# Substitutions in a nanobody against a bacterial Rieske protein

The target is a bacterial Rieske 2Fe-2S domain-containing protein.

Target sequence: MTEYKKVCPASEIPEGEAVRVEVDGVPVALVRTEGEIYACHDVCTHEEVPLSEGDIEGTTIECWLHGSCFDLLTGQPTSLPATEPVAIYPVKIDGDDVLVAVDDKKG

Starting nanobody, numbered sequentially along the chain: EVQLVESGGGLVQAGGSLRLSCVASGITISDYVMAWYRQPPGNERDWVATIRDGRTRYADSVKGRFTVSRDNAKNTLYLQMNSLEPEDTATYYCWDNPRMIWGQGTLVTVSS

Predicted complex (target, then binder):
Amino acid sequence: MTEYKKVCPASEIPEGEAVRVEVDGVPVALVRTEGEIYACHDVCTHEEVPLSEGDIEGTTIECWLHGSCFDLLTGQPTSLPATEPVAIYPVKIDGDDVLVAVDDKKG
Amino acid sequence: EVQLVESGGGLVQAGGSLRLSCVASGITISDYVMAWYRQPPGNERDWVATIRDGRTRYADSVKGRFTVSRDNAKNTLYLQMNSLEPEDTATYYCWDNPRMIWGQGTLVTVSS
């Protein structure tokens, strides 16, 4: 069963912006775009910089350091230099609460 | 304890069809981003298709020919492959995000 954790109010995530939160020690970028909230790992897979500091265009988030883009629906890189996907976490909204599930905790 | 087990691969002639299955245990696939990848002989793994909440995305090379789907009651992910071409020859892997877990793969060989 997926274990969702309350992480922040949905009202704290403006359209077109990303907010970094920590869920069980995992850095997560929460992104509101086109009316939907997505959750991805907040570390770019090419360079270890926060994705939450990047630019958002549609369902794409761009790492500020080298411009790697990722699709928030799939985690797939959509531009070089990144070649590895970013983790995408389950998210749901309960009232004004954003809930996120992180699974691959260190053992 | 998470396991992904692919099946349905085999030898097929160009223009043919196959349906791959991936049975998952230890996760509820409806909660996650699930994907198919393939690794052609001597090459790196390539993304093929992704499904999340009924929404799907496809690599350009397979659009219109492949369809990803799932059966939540059976906790099973499917890849319907039509109009197969020799370039589709690869080991196909089921994959979940965010755990980044792979199955053992199932080999698809498309003969011309």
């Amino acid at each position: 069963m997926t274990e969702y954790k309350k992480v922040c109010p949905a009202s704290e995530i403006p359209e077109g912006e990303a907010v970094r939160v920590e869920v069980d020690g995992v850095p997560v970028a929460l992104v509101r775009t086109e009316g939907e909230i997505y959750a991805c790992h907040d570390v770019c897979t090419h360079e270890e910089v926060p994705l939450s500091e990047g630019d958002i265009e549609g369902t794409t988030i761009e790492c500020w350091l080298h411009g790697s883009c990722f699709d928030l629906l799939t985690g797939q890189p959509t531009s070089l230099p990144a070649t590895e996907p970013v983790a995408i976490y389950p998210v749901k909204i309960d009232g004004d609460d954003v809930l996120v599930a992180v699974d691959d905790k260190k053992g | 304890e998470v396991q992904l087990v692919e099946s349905g691969g085999g030898l097929v002639q160009a223009g043919g069809s196959l349906r791959l299955s991936c049975v998952a245990s230890g996760i509820t696939i409806s909660d996650y981003v699930m994907a198919w990848y393939r690794q052609p002989p001597g090459n790196e793994r390539d993304w093929v298709a992704t499904i999340r909440d009924g929404r799907t995305r496809y690599a350009d090379s397979v659009k219109g020919r492949f369809t990803v789907s799932r059966d939540n009651a059976k906790n099973t992910l499917y890849l319907q492959m039509n109009s197969l071409e020799p370039e589709d020859t690869a080991t196909y892997y089921c994959w979940d995000n965010p755990r980044m877990i792979w199955g053992q793969g199932t080999l698809v060989t498309v003969s011309s």

All structures and binding changes here come from a model's predictions for each variant, not from measurements.

## Trial 1: R57→I

R57→I left predicted binding essentially unchanged, so the starting design remained the parent. In CDR2, arginine had formed a salt bridge with target D71 and a hydrogen bond with T59. Isoleucine gave these up but still touched target L73 and T74, suggesting that the polar links added little overall.

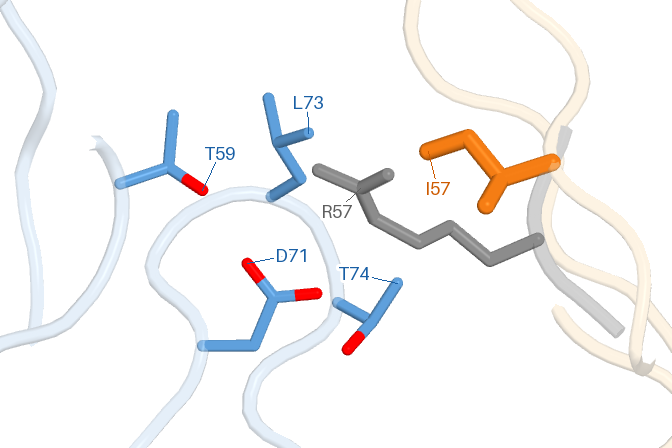
R57→I near target T59, D71, L73 and T74, with the old side chain gray, the new one orange and the target blue. The close-ups each come from a single predicted structure, whose polar contacts are dashed; some don't hold up in repeat predictions, and the text doesn't count them.

## Trial 2: Y32→R + T50→Y + R55→Y

This trio was predicted to bind more weakly and was dropped. In CDR1, Y32 had rested against target P90 and hydrogen-bonded to D103, while CDR2's T50 and R55 met target T74 and L73, respectively. The variant could not be placed reliably, leaving the cause unclear.

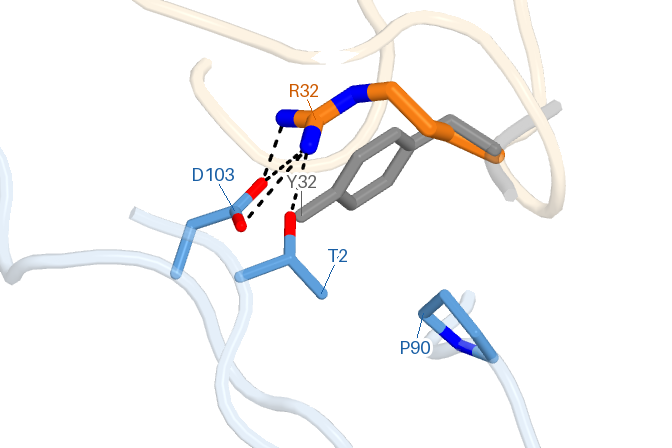
Y32→R beside target T2, P90 and D103.

## Trial 3: Y32→F + R99→L + M100→I

Predicted binding weakened with these substitutions, and the parent stayed. Phenylalanine lacks tyrosine's hydroxyl, and leucine removed a positive charge beside target D103. Isoleucine replaced a flexible CDR3 methionine lying against target P85 and A87. With the resulting pose uncertain, none could be singled out.

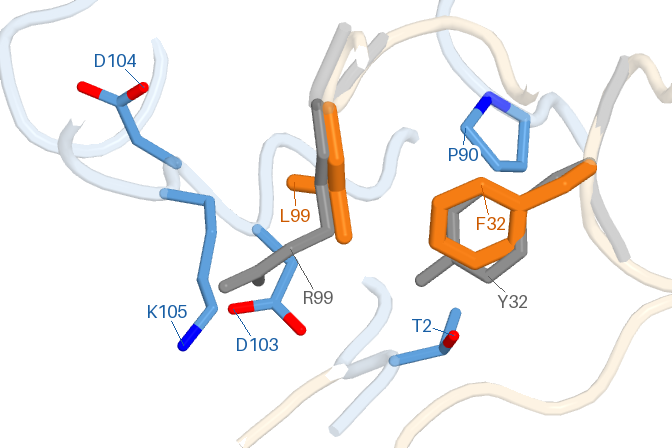
Y32→F and R99→L near target P90, D103, D104 and K105.

## Trial 4: V33→I + R57→K + R99→P

The model expected weaker binding from this set, which was discarded. Isoleucine added bulk where V33 met target T74 and I88, lysine kept the charge at binder position 57, and proline removed the arginine beside target D103. No dependable pose emerged to show what mattered.

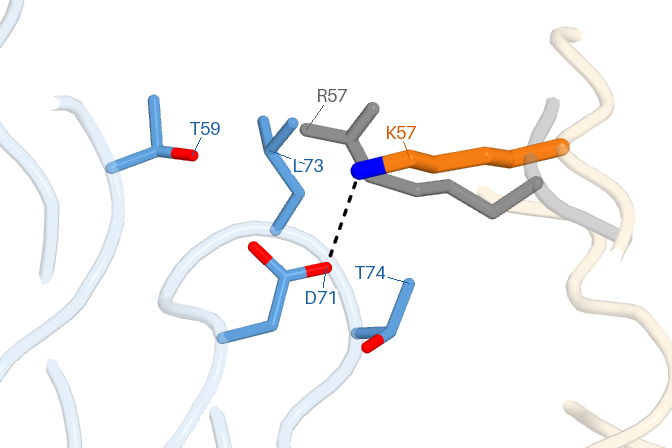
R57→K near target T59, D71, L73 and T74.

## Trial 5: Y32→F + R57→I + M100→Q

Together, these were predicted to bind more tightly, and the variant became the parent. The nanobody shifted: F32 gave up tyrosine's hydrogen bond to target D103 and lay against M1, I88, Y89 and P90, a largely nonpolar patch that plausibly suits phenylalanine.

I57 retained contact with target L73, and Q100 with A87. Binder R52 gained a hydrogen bond to the target L73 backbone, while binder D31 let go of T2. R57→I alone had been neutral, so the gain apparently needed at least one of its companions.

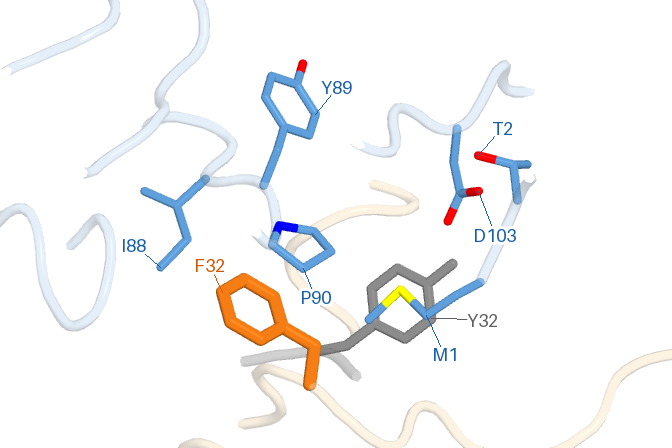
Y32→F among target M1, I88, Y89, P90 and D103.

## Trial 6: D31→H

On its own, D31→H was predicted to bind more weakly and was set aside. This CDR1 aspartate no longer had a consistent partner on the target, and the histidine variant's placement was uncertain, so the contacts did not explain the decline.

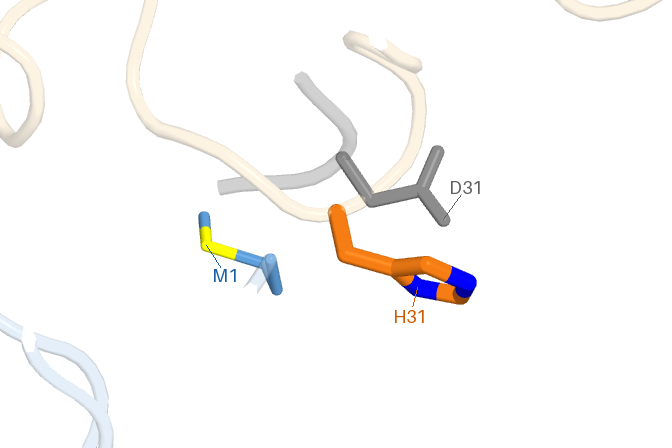
D31→H near target M1, overlaid on the parent's pose.

## Trial 7: R52→Y + N97→D + I101→V

Predicted binding was far weaker with this combination, and the parent stood. R52 had hydrogen-bonded to the backbone of target L73, and CDR3's N97 to that of V86 and I88; binder I101 made no lasting contact. Aspartate cannot donate hydrogen bonds as asparagine does, a possible cause that the unresolved pose could not confirm.

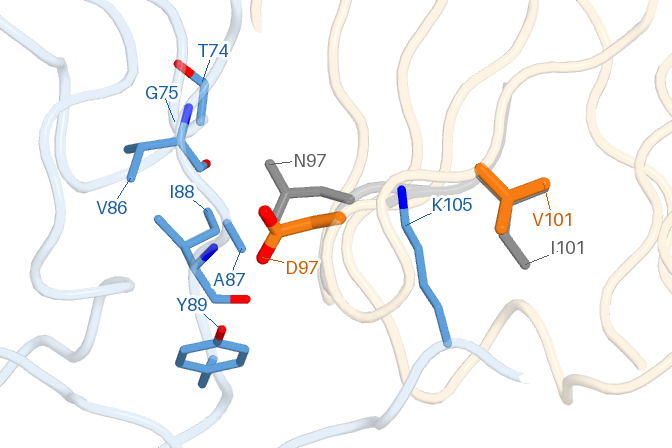
N97→D and I101→V, overlaid on the parent's pose near target V86, A87, I88 and K105.

## Trial 8: P98→F

P98→F was predicted to bind more tightly and was carried forward. Proline at this CDR3 position had touched only target M1, whereas phenylalanine reached P90, A101, V102 and D103. Covering that mostly nonpolar surface probably outweighed the loss of a hydrogen bond between binder Y37 and target Q76.

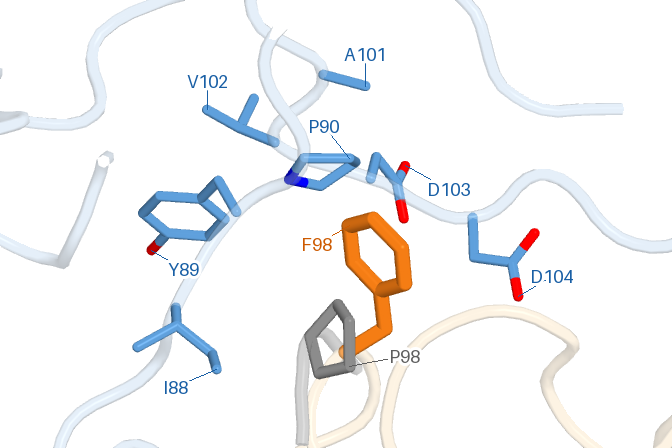
P98→F beside target P90, A101, V102 and D103.

## Trial 9: F32→R + V33→S + I57→L

These substitutions were expected to bind much more weakly and were rejected. Binder F32 and V33 had both covered target I88, and I57 had met L73 and T74. Putting charged and polar groups against I88 may have been costly, though the model found no trustworthy arrangement.

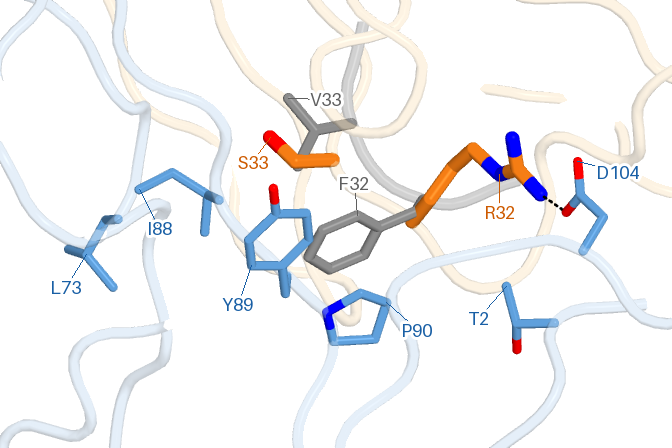
F32→R and V33→S near target L73, I88, Y89 and P90.

## Trial 10: R99→P

With R99→P, the nanobody was predicted to bind more weakly, so arginine stayed. R99 had no stable contact in this parent, while proline touched target K105. That added contact did not account for the result; proline's rigidity may have suited the F98-containing loop poorly.

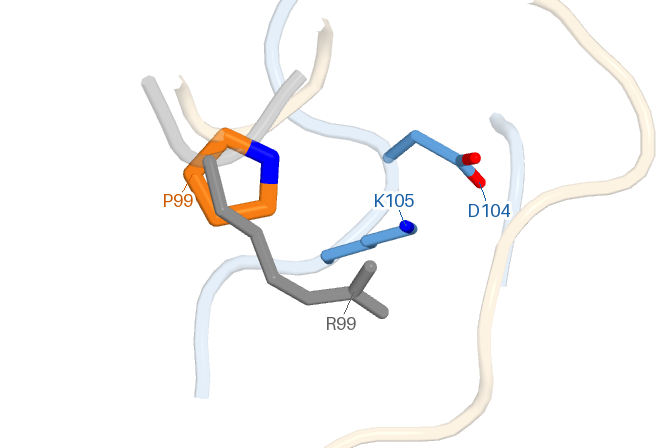
R99→P near target D104 and K105.

## Trial 11: F32→D + N97→D + Q100→E

This variant was predicted to bind far more weakly and was not kept. It put negative charges at positions that had faced target I88, Y89, P90 and A87, on an already acidic protein. Burying or repelling those charges could explain the loss, although the pose was unreliable.

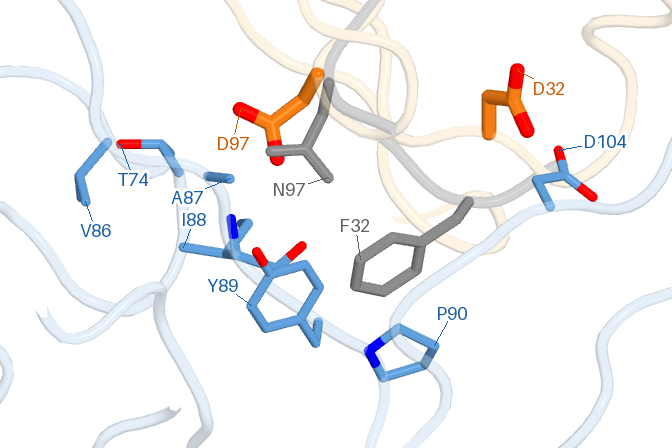
N97→D and F32→D, overlaid on the parent's pose near target A87, I88, Y89 and P90.

## Trial 12: T50→G + N97→I + F98→W

Much weaker binding was predicted for this set, leaving the parent in place. Glycine removed the side chain touching target T74, isoleucine lacked the amide suited to the target I88 backbone, and tryptophan enlarged the ring beside target P90. Without a credible pose, their effects could not be separated.

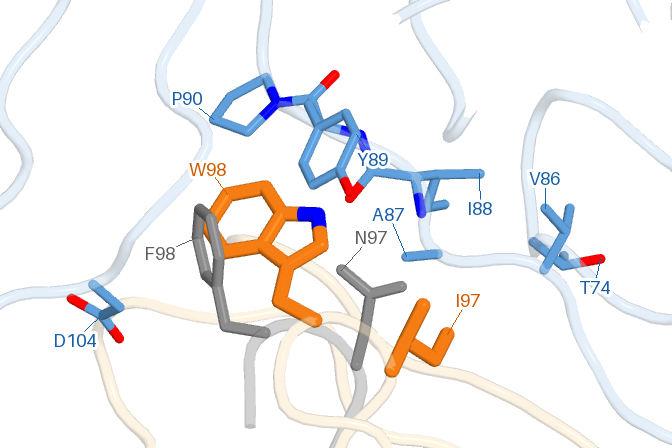
F98→W and N97→I, overlaid on the parent's pose near target A87, I88, Y89 and P90.

## Trial 13: R52→Y + N97→S + F98→A

The prediction here was for far weaker binding, and the variant was dropped. It replaced both R52, hydrogen-bonded to the backbone of target L72 and L73, and N97, bonded to that of I88. Alanine also removed the ring covering target P90 and V102. Any of these might have contributed, and the binding position was uncertain.

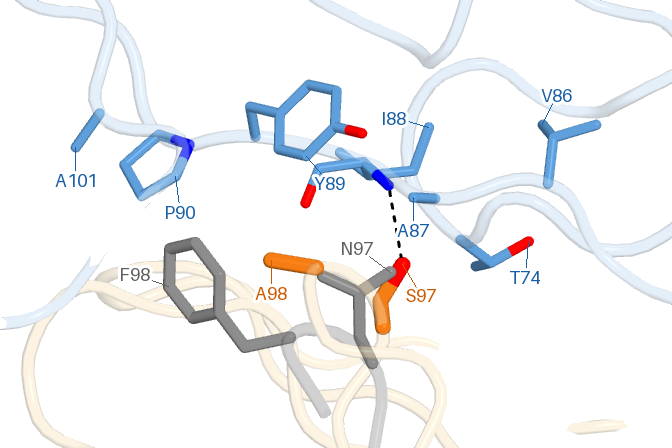
F98→A and N97→S near target I88, Y89, P90 and A101.

## Trial 14: D31→H + F98→P + R99→P

This combination was predicted to bind more tightly and became the parent. The restored P98 nestled against target Y89, P90, V102 and D104, and its backbone hydrogen-bonded to K105 and to the D104 backbone. P99 met target D103 and K105, while H31 only grazed D104. Elsewhere, binder S30 gained a hydrogen bond to target D104, I27 reached K105, and E44 met T83.

D31→H and R99→P had each weakened predicted binding alone, in earlier parents. Consecutive prolines may have shaped CDR3 to fit the target's C-terminal tail, but no variant isolated that effect.

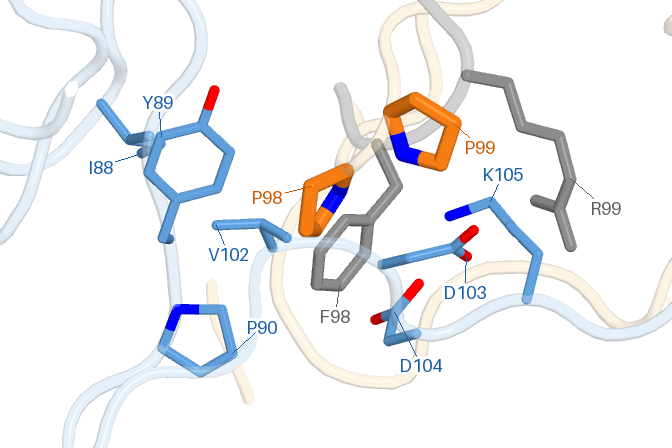
F98→P and R99→P beside target Y89, P90, V102, D103, D104 and K105.

## Trial 15: F32→D + I57→R + P98→A

These substitutions were predicted to bind much more weakly and were discarded. Aspartate replaced the ring against target I88, Y89 and P90, arginine returned beside target L73, and alanine broke up the proline pair. Lost nonpolar contact and a looser loop were plausible causes, but no convincing pose supported either.

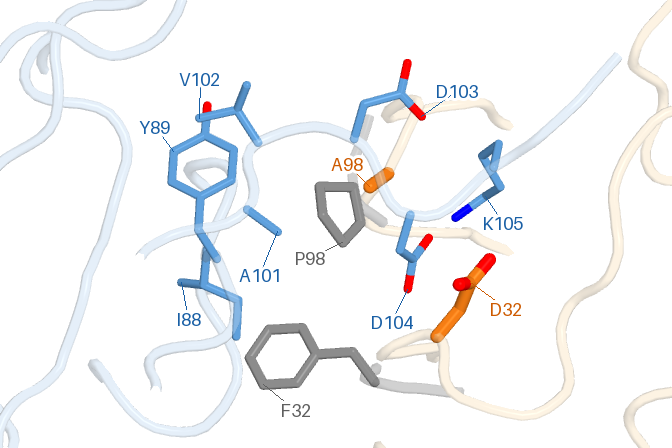
P98→A and F32→D, overlaid on the parent's pose near target I88, Y89, V102 and D104.

## Trial 16: T28→I + P98→A + Q100→K

Predicted binding was far weaker for this trio, so the parent held. Binder T28 had only brushed target K105, and Q100 had touched A87. P98→A, shared with the previous trial, removed a ring in extensive contact with the target. That made it a suspect, though the accompanying changes and doubtful pose prevented a verdict.

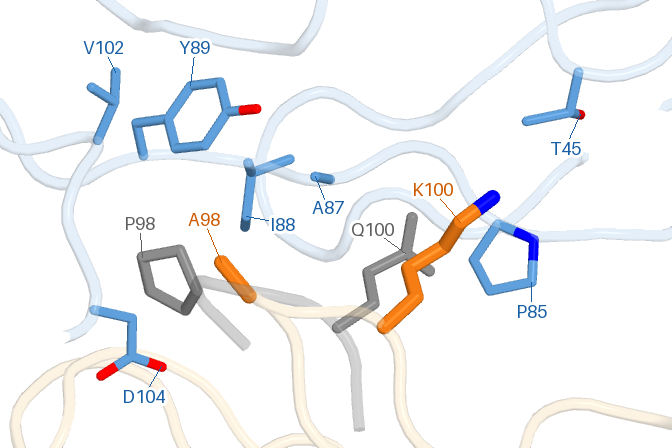
P98→A and Q100→K near target A87, I88, Y89, V102 and D104.

## Trial 17: R52→V + R55→L + N97→V

The model predicted much weaker binding, and these substitutions were not adopted. Valine side chains could not replace the hydrogen bonds from R52 and N97 to the backbone of target L73 and I88; R55 had only skimmed L73. Losing those bonds was a likely factor, though the variant's placement remained unsettled.

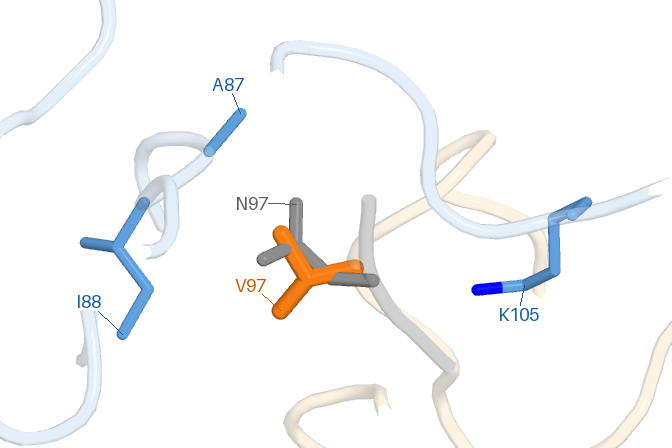
N97→V, overlaid on the parent's pose near target A87, I88 and K105.

## Trial 18: R55→V + Q100→L + I101→Q

This variant was predicted to bind more weakly, and the parent was retained. L100 still met target A87, but V55 lost arginine's faint touch on L73, and Q101 lost isoleucine's contact with K105. Binder I57 also slipped off target L73, suggesting that several small losses added up.

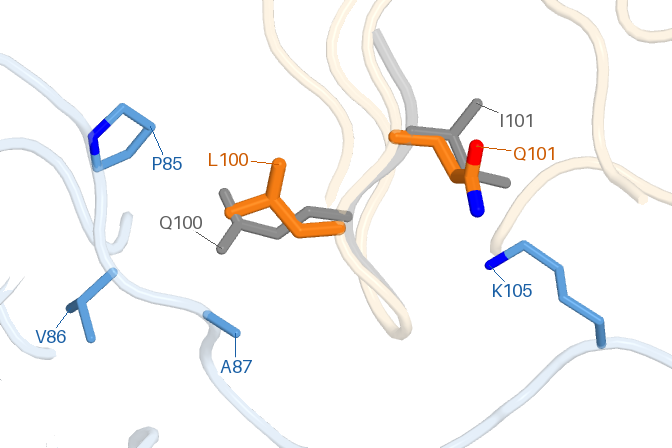
Q100→L and I101→Q near target P85, V86, A87 and K105.

## The best design

The trial 14 variant was the best overall, predicted to bind far more tightly than the start, with a confidently modelled interface. It carried D31→H + Y32→F + R57→I + R99→P + M100→Q.

Final sequence: EVQLVESGGGLVQAGGSLRLSCVASGITISHFVMAWYRQPPGNERDWVATIRDGRTIYADSVKGRFTVSRDNAKNTLYLQMNSLEPEDTATYYCWDNPPQIWGQGTLVTVSS

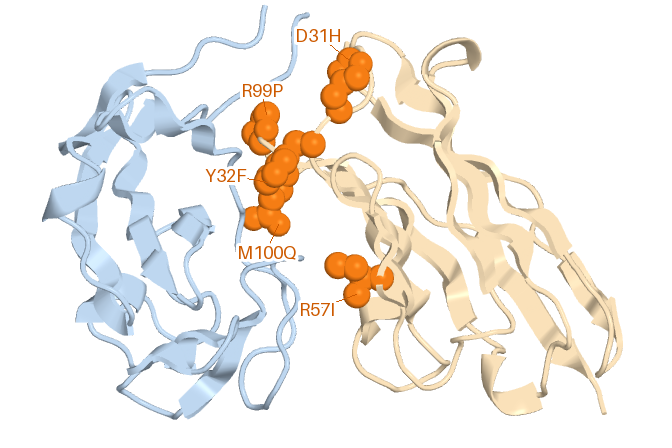
The final complex, with the target pale blue, the nanobody pale orange and side chains changed from the start as orange spheres.

## What this target wants

The predictions favor nonpolar cover for the target's P85–P90 loop: binder F32 over I88, Y89 and P90, V33 against I88, and Y37, W95 and W102 around P85. Beside it, target L73 and T74 accept isoleucine at binder position 57, with no need for a salt bridge to D71.

They also favor hydrogen bonding to the target backbone, from N97's amide to I88 and from R52 to L73. Every variant replacing either was predicted to bind far more weakly, although neither was changed alone.

At the target's tail, the favored arrangement is binder P98 and P99 against V102–K105, supported by S30's hydrogen bond to D104 and by I27, I101 and a D96 salt bridge at K105. Phenylalanine also suited position 98, but adding P99 beside it weakened predicted binding.

The predictions argue against charge at binder position 32 and alanine at 98, both seen only in combinations, and against assuming that a substitution will behave the same way once its neighbors change.